Nanobody mutations against a Victivallis tail assembly chaperone

The target is a tail assembly chaperone from Victivallis, possibly a single domain of it.

Target sequence: MAEKNIILSIGGTDFNFAVDTASYNKYVNEIKPDDKVSPSIRFARRSLTDEKQRAALDDLCDQGLAVDVAGALVEAFRPAVEIEVKNLPSGSKH

Starting nanobody (VHH), 121 residues: QVQLQESGGGLVQPGGSLRLSCAASGRTSSRNSMSWFRQAPGKEREFVAVAYWSGIPNFYADSVQGRFTVSRDDAKNTVYLQMNSLKPEDTAVYYCAILARESGTRLKQYWGQGTQVTVSA

In silico complex, binder last:
Amino acid sequence: MAEKNIILSIGGTDFNFAVDTASYNKYVNEIKPDDKVSPSIRFARRSLTDEKQRAALDDLCDQGLAVDVAGALVEAFRPAVEIEVKNLPSGSKH
Amino acid sequence: QVQLQESGGGLVQPGGSLRLSCAASGRTSSRNSMSWFRQAPGKEREFVAVAYWSGIPNFYADSVQGRFTVSRDDAKNTVYLQMNSLKPEDTAVYYCAILARESGTRLKQYWGQGTQVTVSA
């Protein structure tokens, strides 16, 4: 798998990340039943492509969202296998 | 693309319990995390708890650890917050949030409108 550029829009801020297969595999190999937060922080920090956003990312992690951010990066990196919610009749709103 | 609807708020005495619900509709998947935040008058919104998908332990703010339990029903796209041993300092508007795929490799955090919880001394 090639590198993927991923955007997480959190609190009105677009956080810019890049994840490749090596970084993804490293994260998966590091998480343990009793050690998920530290690997998630490391994965999120090394994936961030805009160093100006590091303080804001660290604030999210301090708020307890480290695993959420890492999980979103995992979800965005792997291929979508299911896709569709039901089409709207007019395409106006869900 | 995602709508969230909280319910279950109300007035309760200290030491009491409440159960909040948040139903998600629209474009979601079973791998979206679903979170609770709260905001007391004059304060910034703060994290409370997050329910991850199956097989991942949930996570809680220190101030609620041991008193609150978050859970989810994936078939209903609903997250719950069981609040026990409530204290006056738990008084706040409680919001649910989801981090869901918007398009391609972009995910976005969506918010509900909130439900009021009041713990009257």

The site combines a strand around target residues N5 to I10, nearby D14, a helical surface from Q63 to A76, the loop after it, and a patch at K36 and V37. Numbering is sequential along each chain and follows no antibody scheme. All structures and changes in binding are computed, and none is confirmed by measurement. Mutations are always in the binder, and each step is compared with the baseline, the best design so far.

Step 1. R106K and L107I, in CDR3, lower predicted affinity. K106 keeps the packing on target I7 and the salt bridge with target D14. I107 keeps the backbone hydrogen bonds to target I7 and S9 but no longer reaches target E75, and binder R101 loses its salt bridge to that glutamate. Branching near the backbone may fit less well at 107, though neither mutation is isolated. The baseline stays.

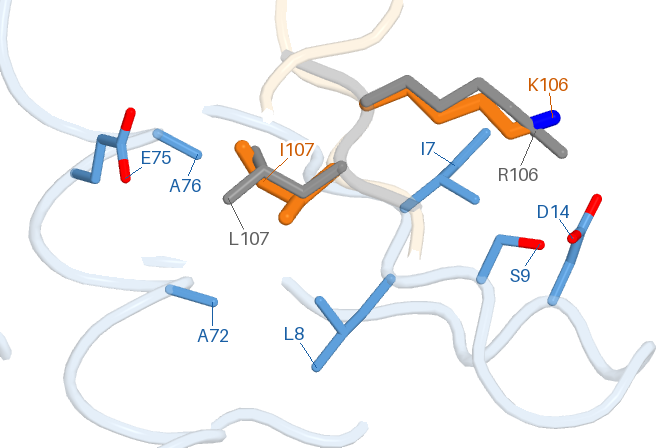
L107I and R106K near target I7, S9, D14 and E75, with old side chains gray, new ones orange and target residues blue. These views use one predicted model apiece and draw its polar contacts as dashes; the text goes by what most predictions agree on, which may be fewer bonds.

Step 2. Y52F, in CDR2, is predicted to weaken binding greatly and is dropped. Y52 packs on target V67 and hydrogen-bonds to the backbone of target D68, whereas the variant cannot be placed reliably. Phenylalanine lacks the hydroxyl, which may help hold this particular starting pose; the inference need not extend to other backgrounds.

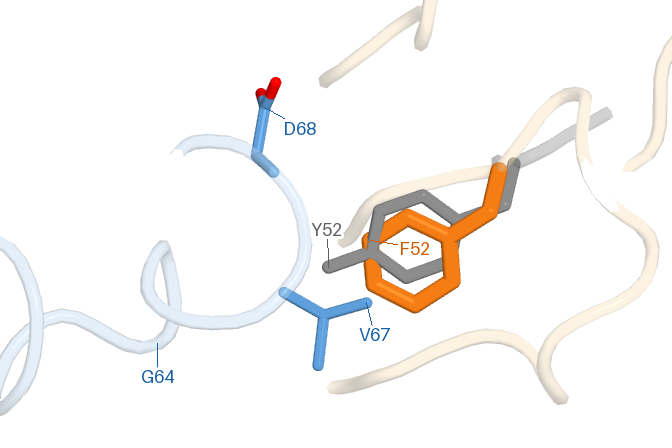
Y52F laid onto the earlier pose, beside target G64, V67 and D68.

Step 3. With S33I in CDR1, predicted affinity increases. Serine only grazes target D68, while isoleucine packs on target G71 and A72. Such small residues leave room on a helix face, which a larger hydrophobic side chain plausibly fills. Binder R31 also loses its close approach to the like-charged target R78. S33I enters the baseline.

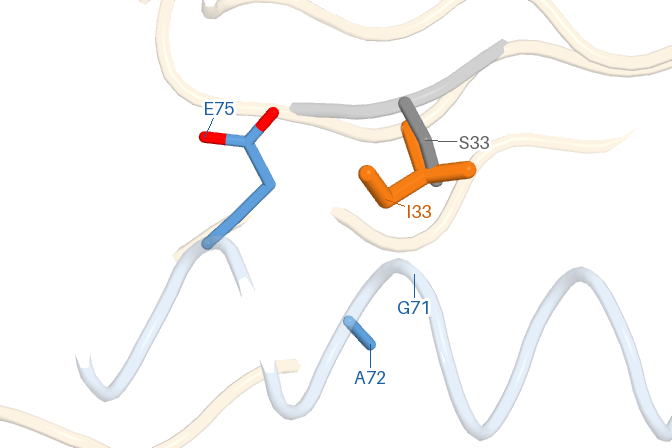
S33I near target G71, A72 and E75, with the old binder laid onto the new pose.

Step 4. S35I in CDR1 and T105S in CDR3 rank far lower, and no dependable complex emerges. In the baseline, S35 hydrogen-bonds to target D68, and T105 bonds to the target backbone at N5 and I7 while packing on I6. Isoleucine cannot offer the aspartate a hydroxyl, and serine lacks threonine's methyl group. Either loss could matter, and neither mutation is kept.

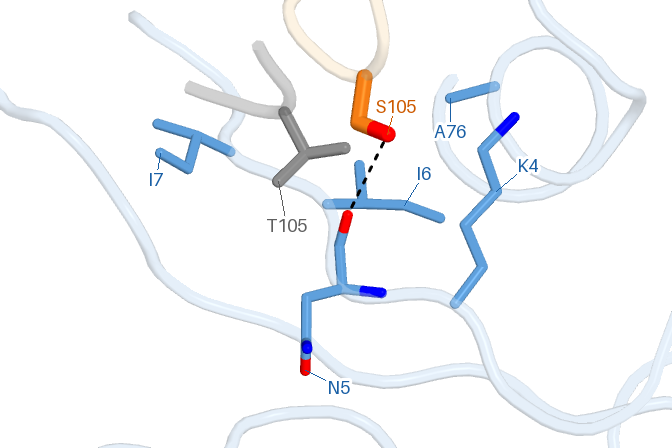
T105S beside target N5, I6 and I7.

Step 5. I33L in CDR1 and Q109A in CDR3 leave predicted affinity about unchanged. L33 packs on target D68 and G71 in place of G71 and A72. A109 retains the backbone pairing with target S9 and the packing on target I10, suggesting that these contacts need little of the glutamine side chain. The baseline stays.

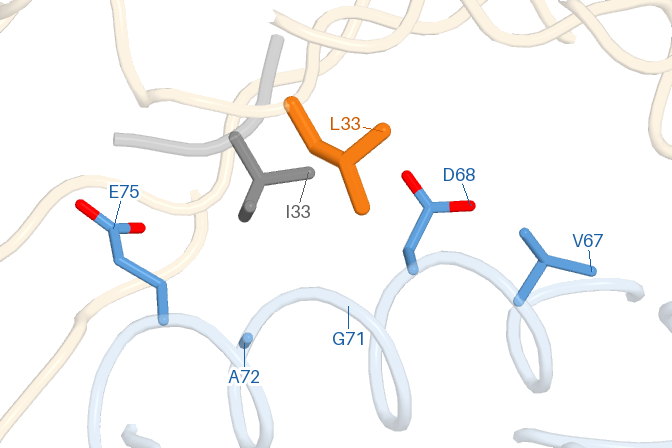
I33L near target D68, G71 and A72.

Step 6. Predicted affinity is much lower with I33L in CDR1 and T105W in CDR3. The model cannot settle on a pose, so the new contacts are unknown. Since leucine is tolerated in step 5, suspicion falls on tryptophan, which may be too bulky where threonine pairs with the target strand. Both are discarded.

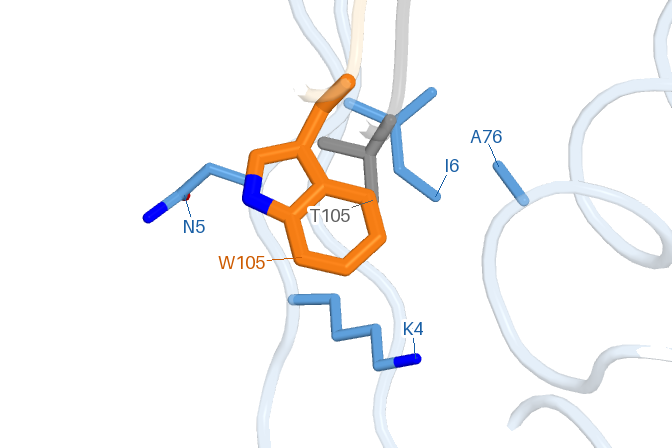
T105W beside target K4, N5, I6 and A76.

Step 7. Y52I and W53R, both in CDR2, are predicted to strengthen binding. I52 packs on target G71, as the tyrosine does in the current baseline. R53 only brushes target E75, where tryptophan packs, so its charge has no clear partner in this pose. The benefit may be indirect: binder R31 gains hydrogen bonds to the target backbone at E75 and P79, and binder S54 packs on target R78. Both mutations are carried forward.

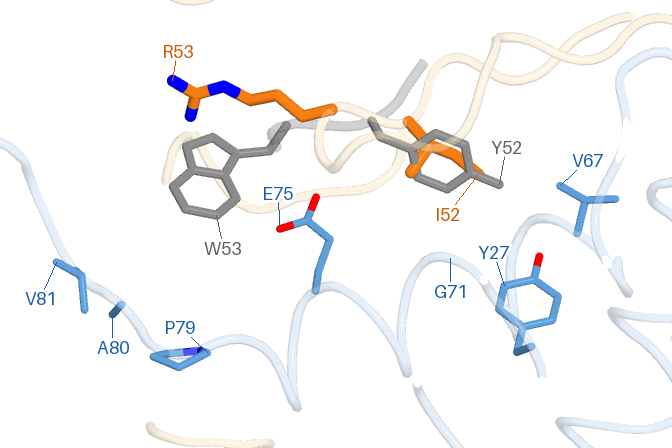
Y52I and W53R near target V67, G71, E75 and P79.

Step 8. P57E in CDR2 and R106Q in CDR3 sharply decrease predicted affinity. E57 replaces a faint contact with target I31 by a salt bridge and backbone hydrogen bond to target K36. Neutral Q106 still packs on target I7 but loses the salt bridge with D14, and binder S54 loses contacts with target E75 and R78. The new charge pair apparently cannot offset these losses, and the baseline holds.

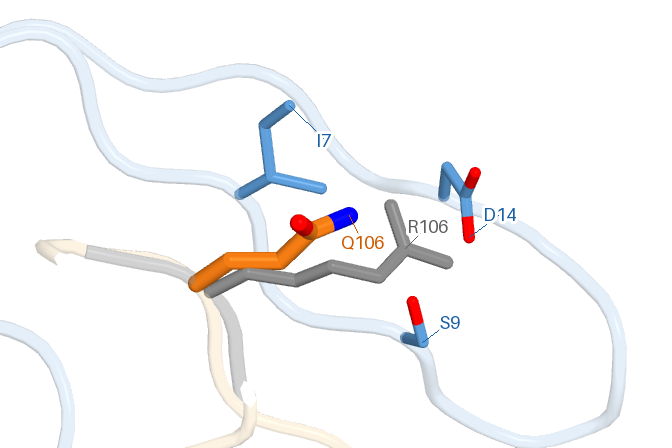
R106Q near target I7, S9 and D14.

Step 9. P57D in CDR2 with T105F in CDR3 ranks far lower and yields no trustworthy pose. P57 has little target contact, while T105 pairs with the target strand and packs on target I6 and A76. An aromatic ring may crowd that space, echoing step 6, but replacing the rigid proline could also unsettle CDR2. Neither is kept.

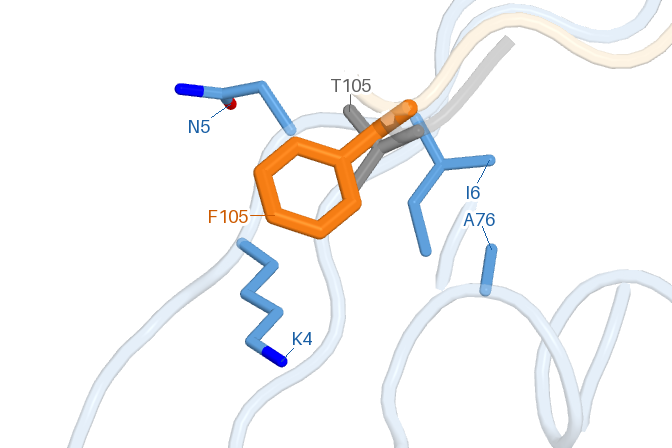
T105F beside target N5, I6 and A76.

Step 10. With S35A in CDR1 and I56H in CDR2, predicted affinity is lower. Alanine loses the hydrogen bond to target D68. I56 packs on target Y27, I31 and V74, whereas the more polar histidine finds no stable contact. Both losses plausibly contribute, despite a new salt bridge from binder R53 to target E75. The baseline stays.

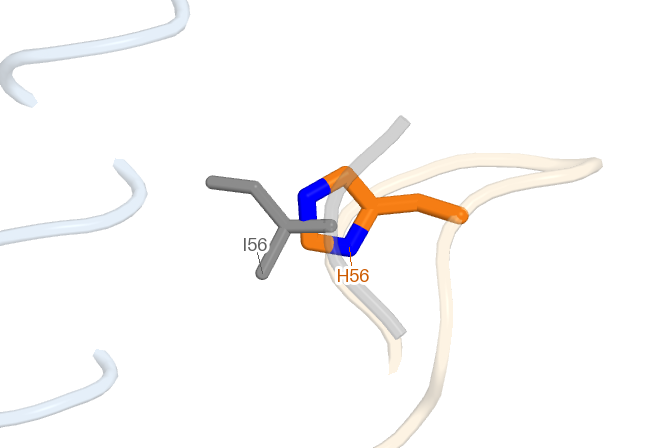
I56H, with the old binder laid onto the new pose and no target residue close enough to draw.

Step 11. I52F in CDR2 and L107Y in CDR3 increase predicted affinity. Y107 keeps the backbone pairing and the packing on target L8 and A72, and adds A76, so its ring may better fill the space between strand and helix. F52 touches target K36, V67 and G71 only lightly, and binder R53 gains packing and a salt bridge with target E75. The credit cannot be divided, and both join the baseline. Phenylalanine at 52, so costly in step 2, is evidently acceptable in this background.

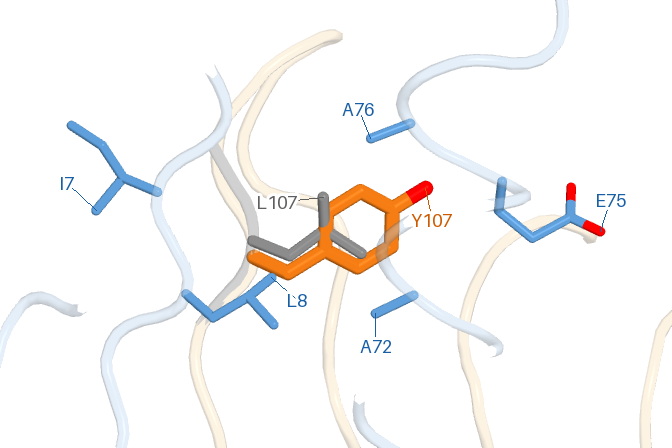
L107Y among target I7, L8, A72 and A76.

Step 12. Y107S, in CDR3, is predicted to weaken binding severely and is set aside. The variant has no reliable docked position. Serine could still form backbone hydrogen bonds but cannot replace the packing on target L8, A72 and A76, which suggests that strand pairing needs the support of a large side chain here.

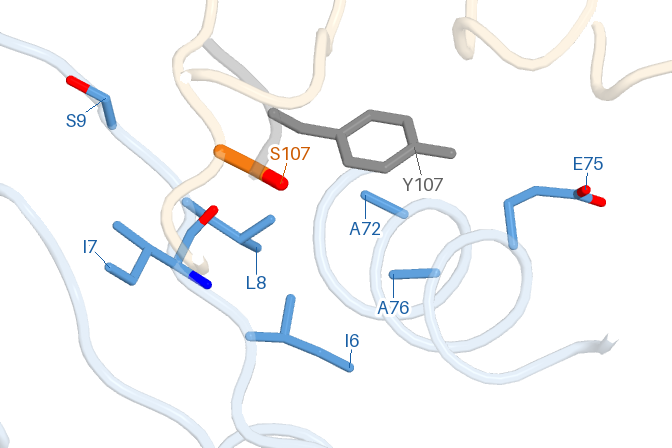
Y107S laid onto the earlier pose, near target L8, A72 and A76.

Step 13. R106N and K108M, in CDR3, give much lower predicted affinity, with the complex left uncertain. Asparagine is too short and uncharged to reproduce the salt bridge from R106 to target D14, and methionine removes another positive charge where K108 packs on target S9. The result agrees with step 8, though neither step isolates position 106. The baseline is unchanged.

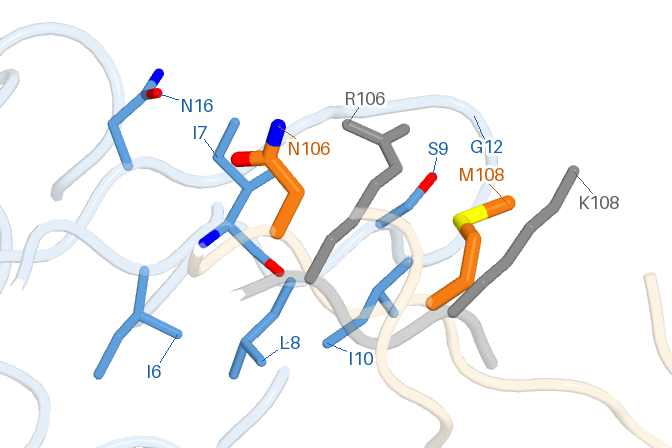
R106N and K108M laid onto the earlier pose, along target I7, L8, S9 and I10.

Step 14. F59I, in CDR2, ranks lower. Phenylalanine covers target K36, V37 and V67, while isoleucine misses V37. Binder R31 also loses its hydrogen bond to the backbone of target R78. The broad ring probably spans this patch better, and F59 stays.

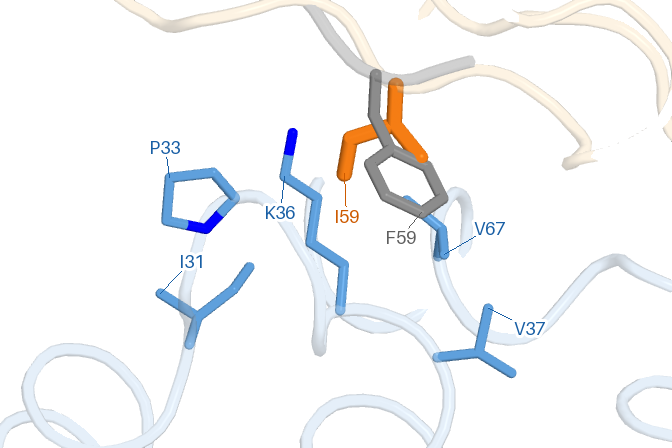
F59I near target K36, V37 and V67.

Step 15. Predicted affinity falls steeply with R53Y in CDR2 and L99G in CDR3. Y53 packs on target E75 and R78 and removes the like-charge approach to R78, but gives up the E75 salt bridge. Glycine loses the packing of L99 on target I10 and D68, probably leaving a gap and a more flexible loop. Both are dropped.

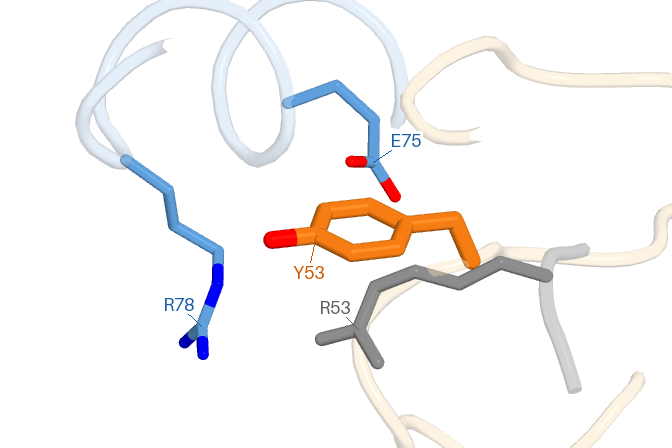
R53Y beside target E75 and R78.

Step 16. R27W in CDR1 and F52L in CDR2 decrease predicted affinity. Neither residue at 27 holds a lasting target contact, and L52 grazes only target G71. Elsewhere, binder R31 loses contacts with target E75 and P79, and binder Y107 comes off target A72. These shifts may matter more than the light contacts at 52. The baseline stays.

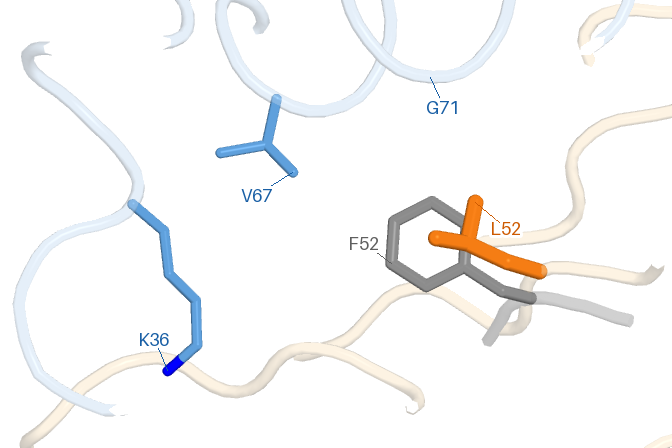
F52L near target K36, V67 and G71.

Step 17. I33P in CDR1 and R53W in CDR2 rank far lower. Proline keeps target G71 but loses D68 and A72, and it constrains the loop backbone. W53 packs on target V74 and R78 in place of the E75 salt bridge, while binder R31 loses hydrogen bonds to the backbone of target E75 and P79. Either mutation could be responsible, and neither is kept.

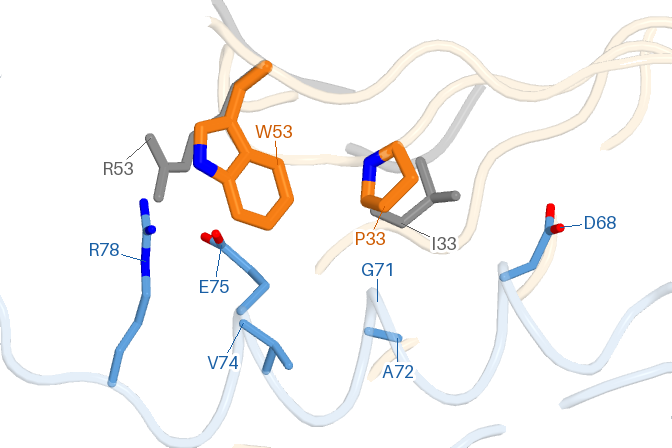
R53W and I33P near target D68, G71, A72, V74, E75 and R78.

Step 18. I33L alone, in CDR1, is predicted to weaken binding and is not retained. Leucine keeps target D68 and G71 but misses A72, as in step 5, and binder Y107 loses A72 too. Isoleucine's shape seems to suit this helix face better, although the neutral result of step 5 suggests that the cost depends on the other residues present.

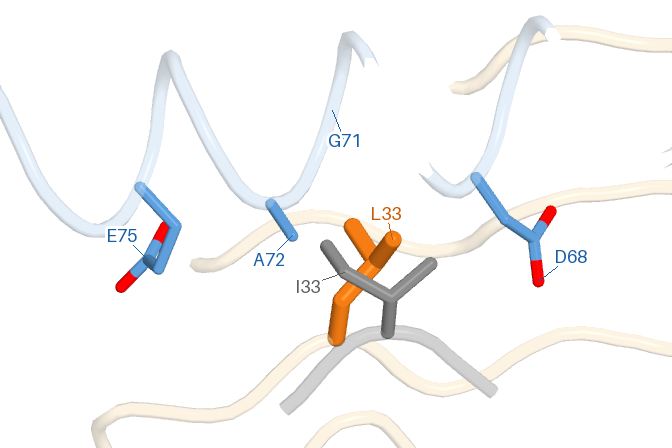
I33L near target D68, G71, A72 and E75.

The best design is the baseline from step 11, which differs from the start by S33I, Y52F, W53R and L107Y. It ranks far higher than the starting nanobody, and its interface is modelled with confidence.

Final sequence: QVQLQESGGGLVQPGGSLRLSCAASGRTSSRNIMSWFRQAPGKEREFVAVAFRSGIPNFYADSVQGRFTVSRDDAKNTVYLQMNSLKPEDTAVYYCAILARESGTRYKQYWGQGTQVTVSA

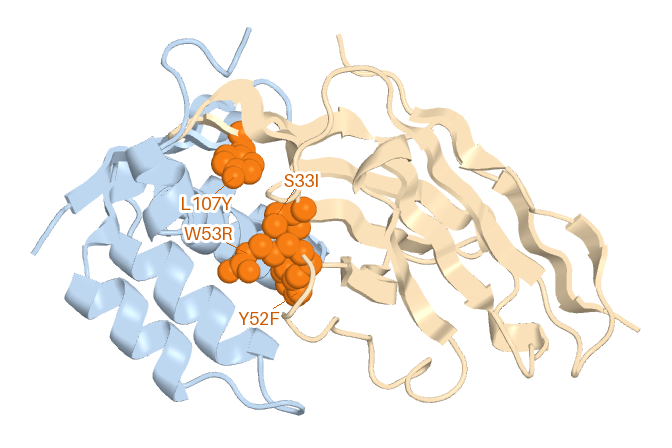
The final complex, with the target pale blue, the binder pale orange and side chains that differ from the start as orange spheres.

Against this target, the predictions favor a CDR3 whose backbone pairs with the target strand at I7 and S9 through binder positions 105, 107 and 109. Position 107 needs a large side chain, here tyrosine, against target L8, A72 and A76. Mostly paired mutations also point to threonine at 105, arginine at 106 facing target D14, and leucine at 99 on target I10 and D68.

Along the target helix, the modelled preference is for isoleucine at binder 33 over G71 and A72, a serine hydroxyl at 35 for D68, and phenylalanine at 59 across K36, V37 and V67. Framework F37 and F47 pack around target G64, while binder R53 pairs with target E75 and binder R31 bonds to the backbone at the helix's end. R31, F37 and F47 are never mutated, and the preference at 52 depends on the background.

The predictions argue against a small residue at 107, proline or leucine at 33, and isoleucine at 59. With less certainty, because these mutations come in pairs, they also disfavor aromatics at 105, glycine at 99, histidine at 56, acidic residues at 57, loss of the hydroxyl at 35, and loss of the positive charge at 53 or 106.